# Tuning a nanobody against a GIN domain protein

The target is an auto-transporter adhesin head GIN domain-containing protein from Chitinophagaceae, possibly just one domain of it.

Target sequence: MKKQILLFIACFTGAMAFAQNAAKELFSNNSSRIAVNERAVNNLFSTTKGQTANLFLEGIGQLEILVNMNEWNEEKVRTIGGKLKGMEDAIITITQMDQPGSLIYEGSIISARKNSAFKITTSNGQVFFEKTEKDKIIVTD

Starting nanobody (VHH): QVQLQESGGGLVQPGGSLRLSCAASGSLANALLVGWYRQPPGKQREWVATILQFNILVYADSVKGRFAISRDNAKNTVYLQMNDLKPEDTAVYYCNALGFRGDSWGQGTQVTVSS

Modelled complex:
Amino acid sequence: MKKQILLFIACFTGAMAFAQNAAKELFSNNSSRIAVNERAVNNLFSTTKGQTANLFLEGIGQLEILVNMNEWNEEKVRTIGGKLKGMEDAIITITQMDQPGSLIYEGSIISARKNSAFKITTSNGQVFFEKTEKDKIIVTD
Amino acid sequence: QVQLQESGGGLVQPGGSLRLSCAASGSLANALLVGWYRQPPGKQREWVATILQFNILVYADSVKGRFAISRDNAKNTVYLQMNDLKPEDTAVYYCNALGFRGDSWGQGTQVTVSS
Repeated sequence: MKKQILLFIACFTGAMAFAQNAAKELFSNNSSRIAVNERAVNNLFSTTKGQTANLFLEGIGQLEILVNMNEWNEEKVRTIGGKLKGMEDAIITITQMDQPGSLIYEGSIISARKNSAFKITTSNGQVFFEKTEKDKIIVTD
Repeated sequence: QVQLQESGGGLVQPGGSLRLSCAASGSLANALLVGWYRQPPGKQREWVATILQFNILVYADSVKGRFAISRDNAKNTVYLQMNDLKPEDTAVYYCNALGFRGDSWGQGTQVTVSS
């Protein structure tokens, strides 16, 4: 009885922990740079405003994005953005630039409460989430 | 560079209201967030409220339900409406906008809630 209850609790707790809060895990993770699959990032842009997009991050889990915006800024430039599920004070914004022979992604992940943030970059066809300090993210320069 | 200027502070009785303005010298349309902070007498600067992109509004627990942050992009201004003011709200209030090079703290605007 006690061992089965303890096993149930551990399995429940473990399963709930694994199914939860990749956003909090992302911000607590010690890696300075996370490689992200470019096709997975591209697939986010298929998600309409009001729906949830998913992005798997190796070593972190499934990041869920409640999409608030998915709009063309101009021909071949498109921006998706929204809230990170599990962390109500955090947003992600990614701009896709469709260039000859490649897609370039730039963006940020920021939190109102936390000092850490992420810059989203593309290098040699690979997308990266680069951990930085929030005050070092510059949008207009 | 975009510069930010706080205004709208003053002396008010407990239970009263004030509206603070954070005016920008340029466009705020691309700002990732605009945050309000305050420094009470003899205390560290503390976060009050933030408006993020997509009009996501976040408040410190101490002001939730009493303060409201909003943005007017046509005027390049962010507002902090402060209702039901209490003596503990007495502070110098500052704004800051992430994503602009002018993210240094300005002089702020004094809010005094008299007992």

The site combines target strands, including N68, M69, G81–K83, I91, T93 and I110, with loops bearing D89, A112, R113 and K134–V139. The binder's CDR2 initially lies across the strands and reaches R113, CDR1 meets I110 and K134, and CDR3 runs along the V139 loop. Numbering is sequential along each chain, not by an antibody scheme.

Every structure and binding outcome here is a computational prediction, not a measurement.

## 1. Q53L/D103N

Could you tell me whether Q53L/D103N improves affinity? Yes, predicted affinity improves, and this becomes the parent sequence. In CDR2, Q53 gives up a hydrogen bond to target T93, and leucine only grazes I91 and T93. In CDR3, N103 rests against target D135, which D103 hardly reached. Removing a negative charge beside that aspartate may help, though neither mutation is tested alone.

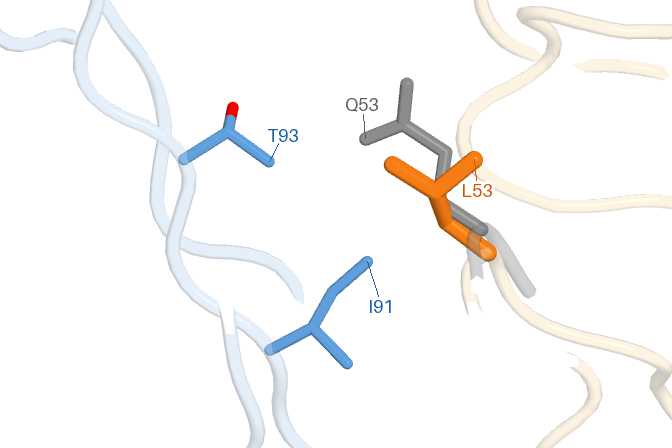
Q53L near target I91 and T93, with the old side chain gray, the new one orange and target residues blue. In every panel, a dashed line is a polar contact in that particular model; a bond that most other predictions lack is treated as absent in the text.

## 2. V58A

How does V58A compare with the parent sequence? It probably matches it, and the parent stays. The smaller CDR2 side chain keeps target A112 but loses D89, which binder I56 picks up, perhaps compensating.

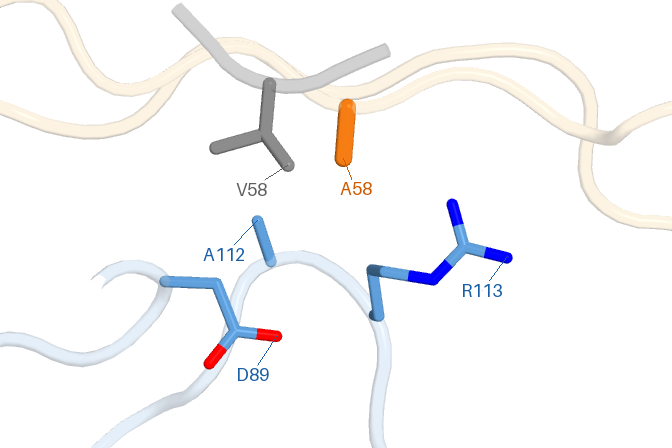
V58A with target D89, A112 and R113.

## 3. F100P

Does F100P compromise binding? No, it is a predicted improvement and is carried forward. Phenylalanine leans on target V139, while proline scarcely reaches it. Reduced contact does not explain a gain, but proline may stiffen CDR3 in a useful shape.

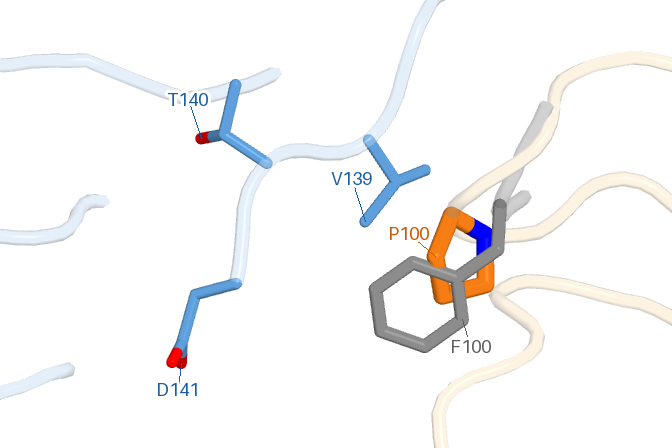
F100P beside target V139, T140 and D141.

## 4. V58A

Any binding penalty from V58A with P100 in place? Yes, a predicted penalty, so V58 stays. Alanine trades target D89 for A112 and R113, and binder L52 also loses D89. Binder I56 gains that contact and D61 forms a salt bridge with R113, so the contacts leave the decline unexplained.

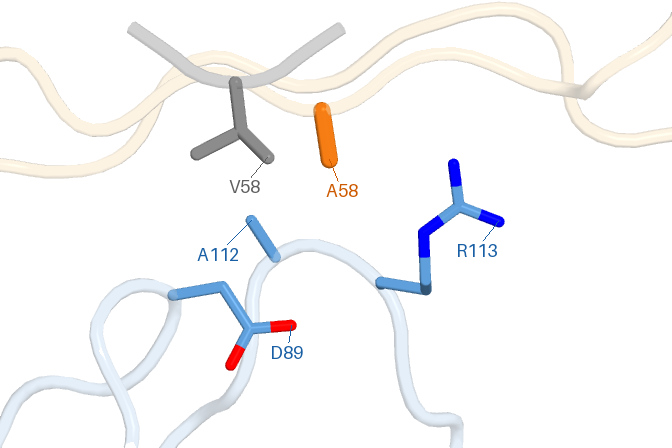
V58A among target D89, A112 and R113.

## 5. L53I/V58I/Y59F/L98N

Would L53I/V58I/Y59F/L98N raise affinity? No, predicted affinity drops sharply, and the variant is set aside. No reliable binding arrangement emerges. In the parent, L53 grazes target I91 and T93, V58 meets D89, Y59 makes a backbone hydrogen bond to R113, and L98 lies against I110 and I137. Polar asparagine may suit those isoleucines poorly, but any of the four mutations could contribute.

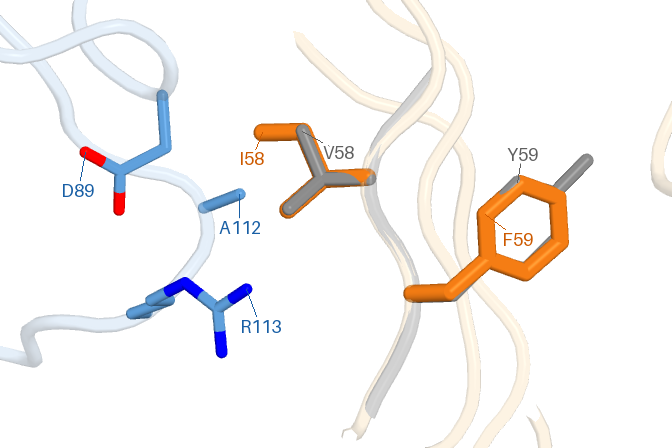
V58I and Y59F laid onto the parent's pose, near target D89, A112 and R113.

## 6. I56P

How does I56P fare against the parent sequence? It probably underperforms and is not kept. Both CDR2 side chains rest on target K83, and binder L32 even gains I91, so lost contacts are not the evident cause. Proline may constrain the loop awkwardly in this background.

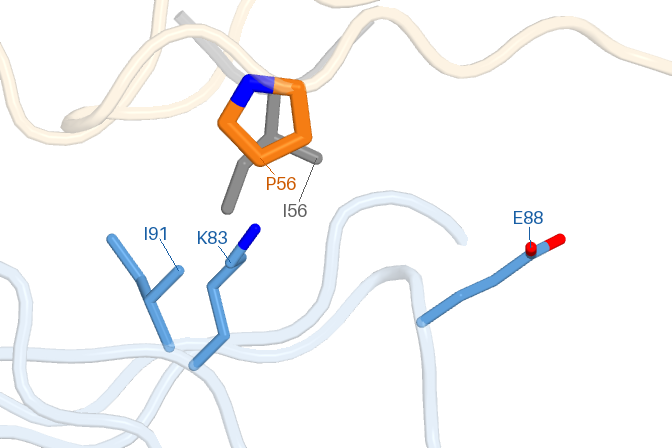
I56P with target K83, E88 and I91.

## 7. L32F/L33V

Does L32F/L33V compromise binding? Yes, severely in the prediction, so the parent stands. Both CDR1 leucines contact target I110, with L32 also reaching V139 and L33 reaching K134. The variant cannot be placed with confidence. A rigid ring at 32, or branching near the backbone at 33, may disturb the fit.

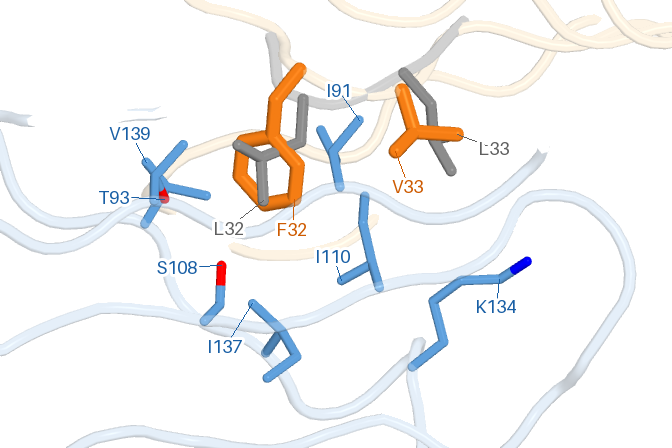
L32F/L33V laid onto the parent's pose, with target I91, T93, S108, I110, K134, I137 and V139.

## 8. T50G/F54Y

Any binding penalty from T50G/F54Y? Yes, a large predicted one, and the pair is dropped. Tyrosine keeps phenylalanine's contacts with target N68, M69, G81 and G82 and adds a hydrogen bond to T93. Glycine loses threonine's contact with A112, and binder L33 leaves I110. A gap at 50 or the cost of burying a hydroxyl could outweigh the new bond.

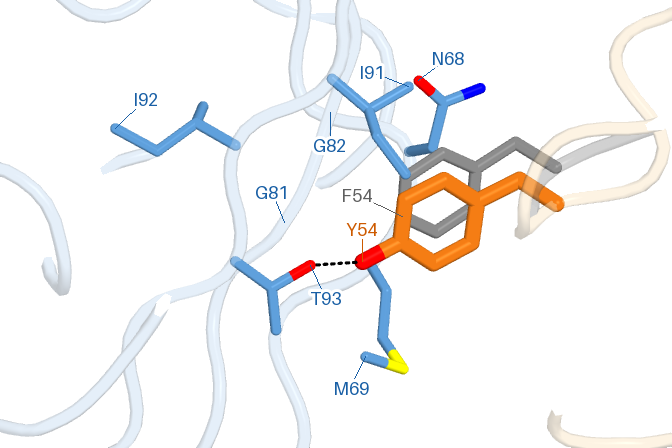
F54Y with target N68, M69, G81, G82 and I91–T93.

## 9. N30G/Y59N

Can N30G/Y59N improve affinity? No, computed affinity falls, and the parent remains. Neither residue at CDR1 position 30 makes lasting target contact. Y59's backbone hydrogen bond to target R113 fades to a faint touch with asparagine. Tyrosine may help position that backbone, although glycine could also loosen CDR1.

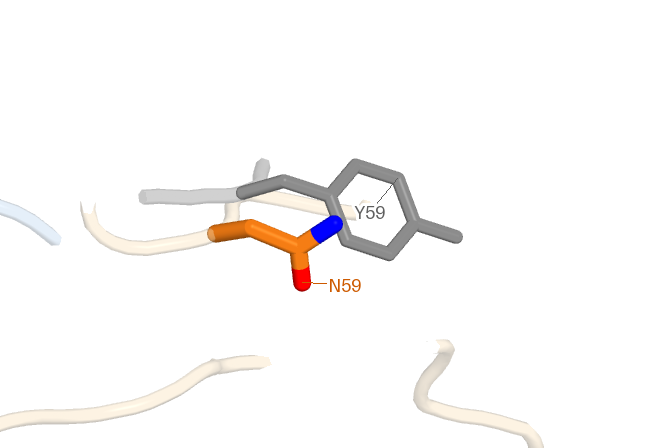
Y59N, with no target residue close enough to be drawn.

## 10. L53P/F54I

How does L53P/F54I measure up to the parent sequence? It probably falls far short and is discarded. The model finds no convincing placement. L53 only brushes target I91 and T93, but F54 covers N68, M69, G81 and G82. Glycines leave a surface that a flat ring may cover better than isoleucine can, and proline could also distort the turn.

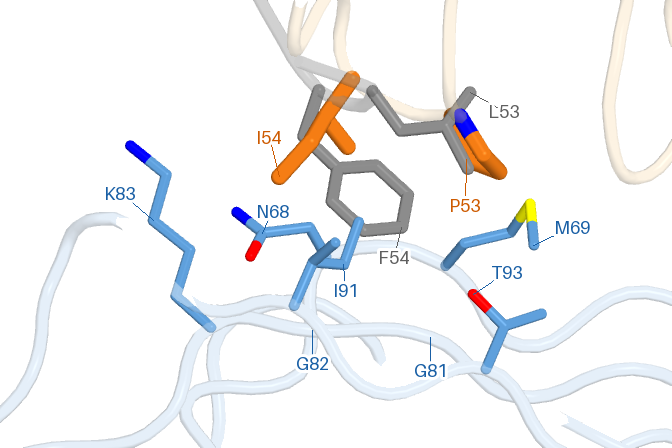
L53P/F54I with target N68, M69, G81–K83, I91 and T93.

## 11. L52Y/F54T

Does L52Y/F54T compromise binding? Yes, the predicted loss is large, and the parent is retained. How the variant sits is uncertain. Tyrosine may crowd the space L52 fills beside target D89 and I91, while small, polar threonine may leave F54's patch around G81 and G82 uncovered.

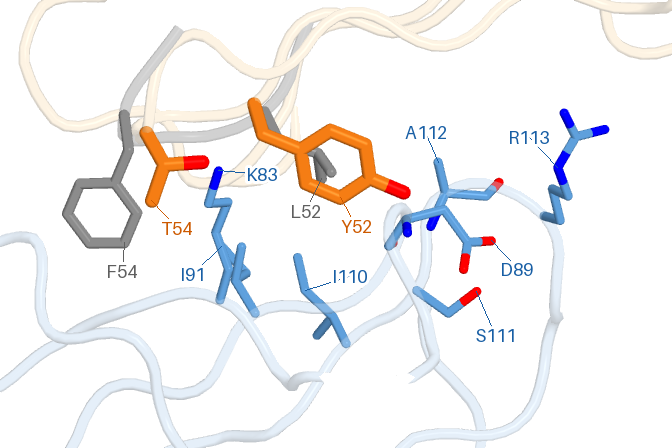
L52Y/F54T laid onto the parent's pose, with target K83, D89, I91 and I110–R113.

## 12. L33S/I56P/V58A/G102S

Any binding penalty from L33S/I56P/V58A/G102S? None; it brings a large predicted bonus and becomes the parent sequence. P56 extends from target K83 to D89 and I91, while A58 exchanges D89 for A112 and R113. S33 loosens leucine's contact with I110 and K134, and S102 brushes I138, where glycine had no lasting contact.

Binder L52 shifts from D89 to I110 and S111, L32 eases off I110, and P100 gains a backbone hydrogen bond with V139. I56P and V58A each did worse alone on the same parent, so context matters. Smaller side chains may let the binder settle differently, but no single mutation can take the credit.

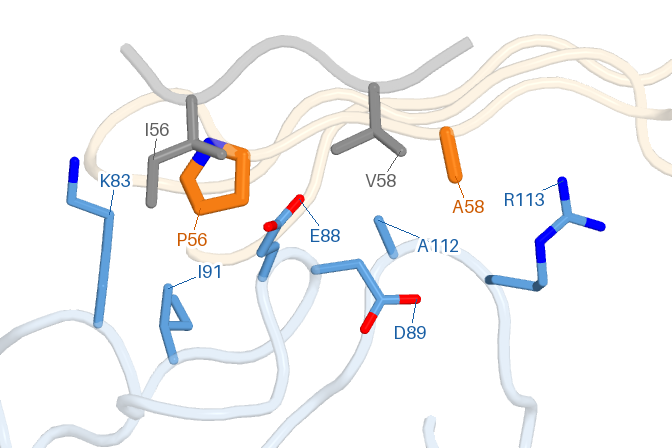
I56P and V58A with target K83, E88, D89, I91, A112 and R113.

## 13. S33T

Could you tell me whether S33T improves affinity? No, predicted affinity drops steeply, so serine stays. S33 lightly touches target I110 and K134, yet one extra methyl group leaves no dependable model of the complex. Size alone seems an unlikely cause, since leucine fitted earlier. Threonine branches next to the backbone, like valine in step 7, and that shape may be the problem.

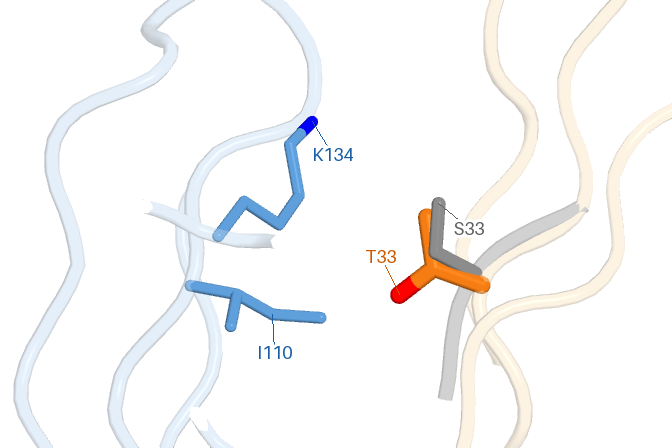
S33T laid onto the parent's pose, near target I110 and K134.

## 14. L32W/L53W

How does L32W/L53W compare with the parent sequence? It probably underperforms and is not adopted. Where both leucines only skim the target, W32 presses on S108, I110, I137 and I138, and W53 on M69. However, binder L98 loses I137, R101 loses its packing against V139, and P100's backbone bond to V139 disappears. The added bulk may displace CDR3.

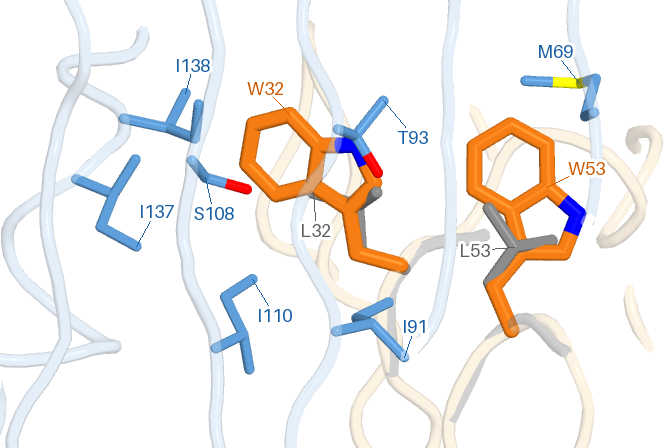
L32W/L53W with target M69, I91, T93, S108, I110, I137 and I138.

## 15. F54H/A58S

Does F54H/A58S compromise binding? Yes, heavily according to the prediction, and the parent is unchanged. No trustworthy binding mode appears. F54 spans target N68, M69, G81, G82, I91 and T93, while A58 meets A112 and R113. Both replacements add polarity where nonpolar side chains pack, so either could be responsible.

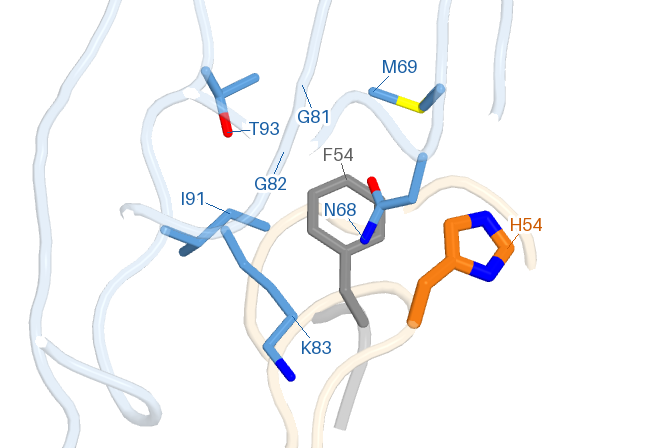
F54H with target N68, M69, G81–K83, I91 and T93.

## What this target wants from a binder

The best design comes from step 12. It carries L33S/Q53L/I56P/V58A/F100P/G102S/D103N and is predicted to bind far better than the start, with a confidently modelled interface.

Final sequence: QVQLQESGGGLVQPGGSLRLSCAASGSLANALSVGWYRQPPGKQREWVATILLFNPLAYADSVKGRFAISRDNAKNTVYLQMNDLKPEDTAVYYCNALGPRSNSWGQGTQVTVSS

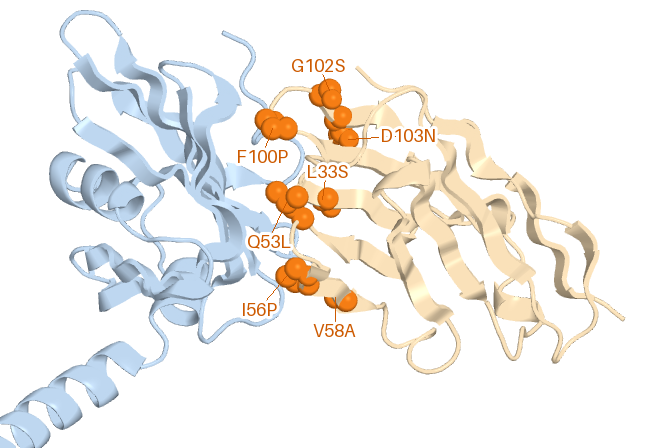
The final complex, with the target pale blue, the binder pale orange and side chains that differ from the start as orange spheres.

The predictions favor a largely nonpolar CDR2, with F54 over target G81 and G82, L52 against I91 and I110, and T50 on A112. Compact P56 and A58 are favored in combination with S33 and S102. Target R113 meets framework W47, A58 and the backbone of Y59, though binder K64 puts a like charge nearby.

In CDR3, they favor hydrophobic L98 against target K134, I137 and I138, and proline at 100, whose backbone bonds to V139. Binder R101 supplies a salt bridge to E106 and a hydrogen bond to V139's backbone.

They argue against side chains branched next to the backbone at 33, and against tryptophans at both 32 and 53. They also caution against replacing F54: every variant doing so fares far worse, although each carries a second mutation.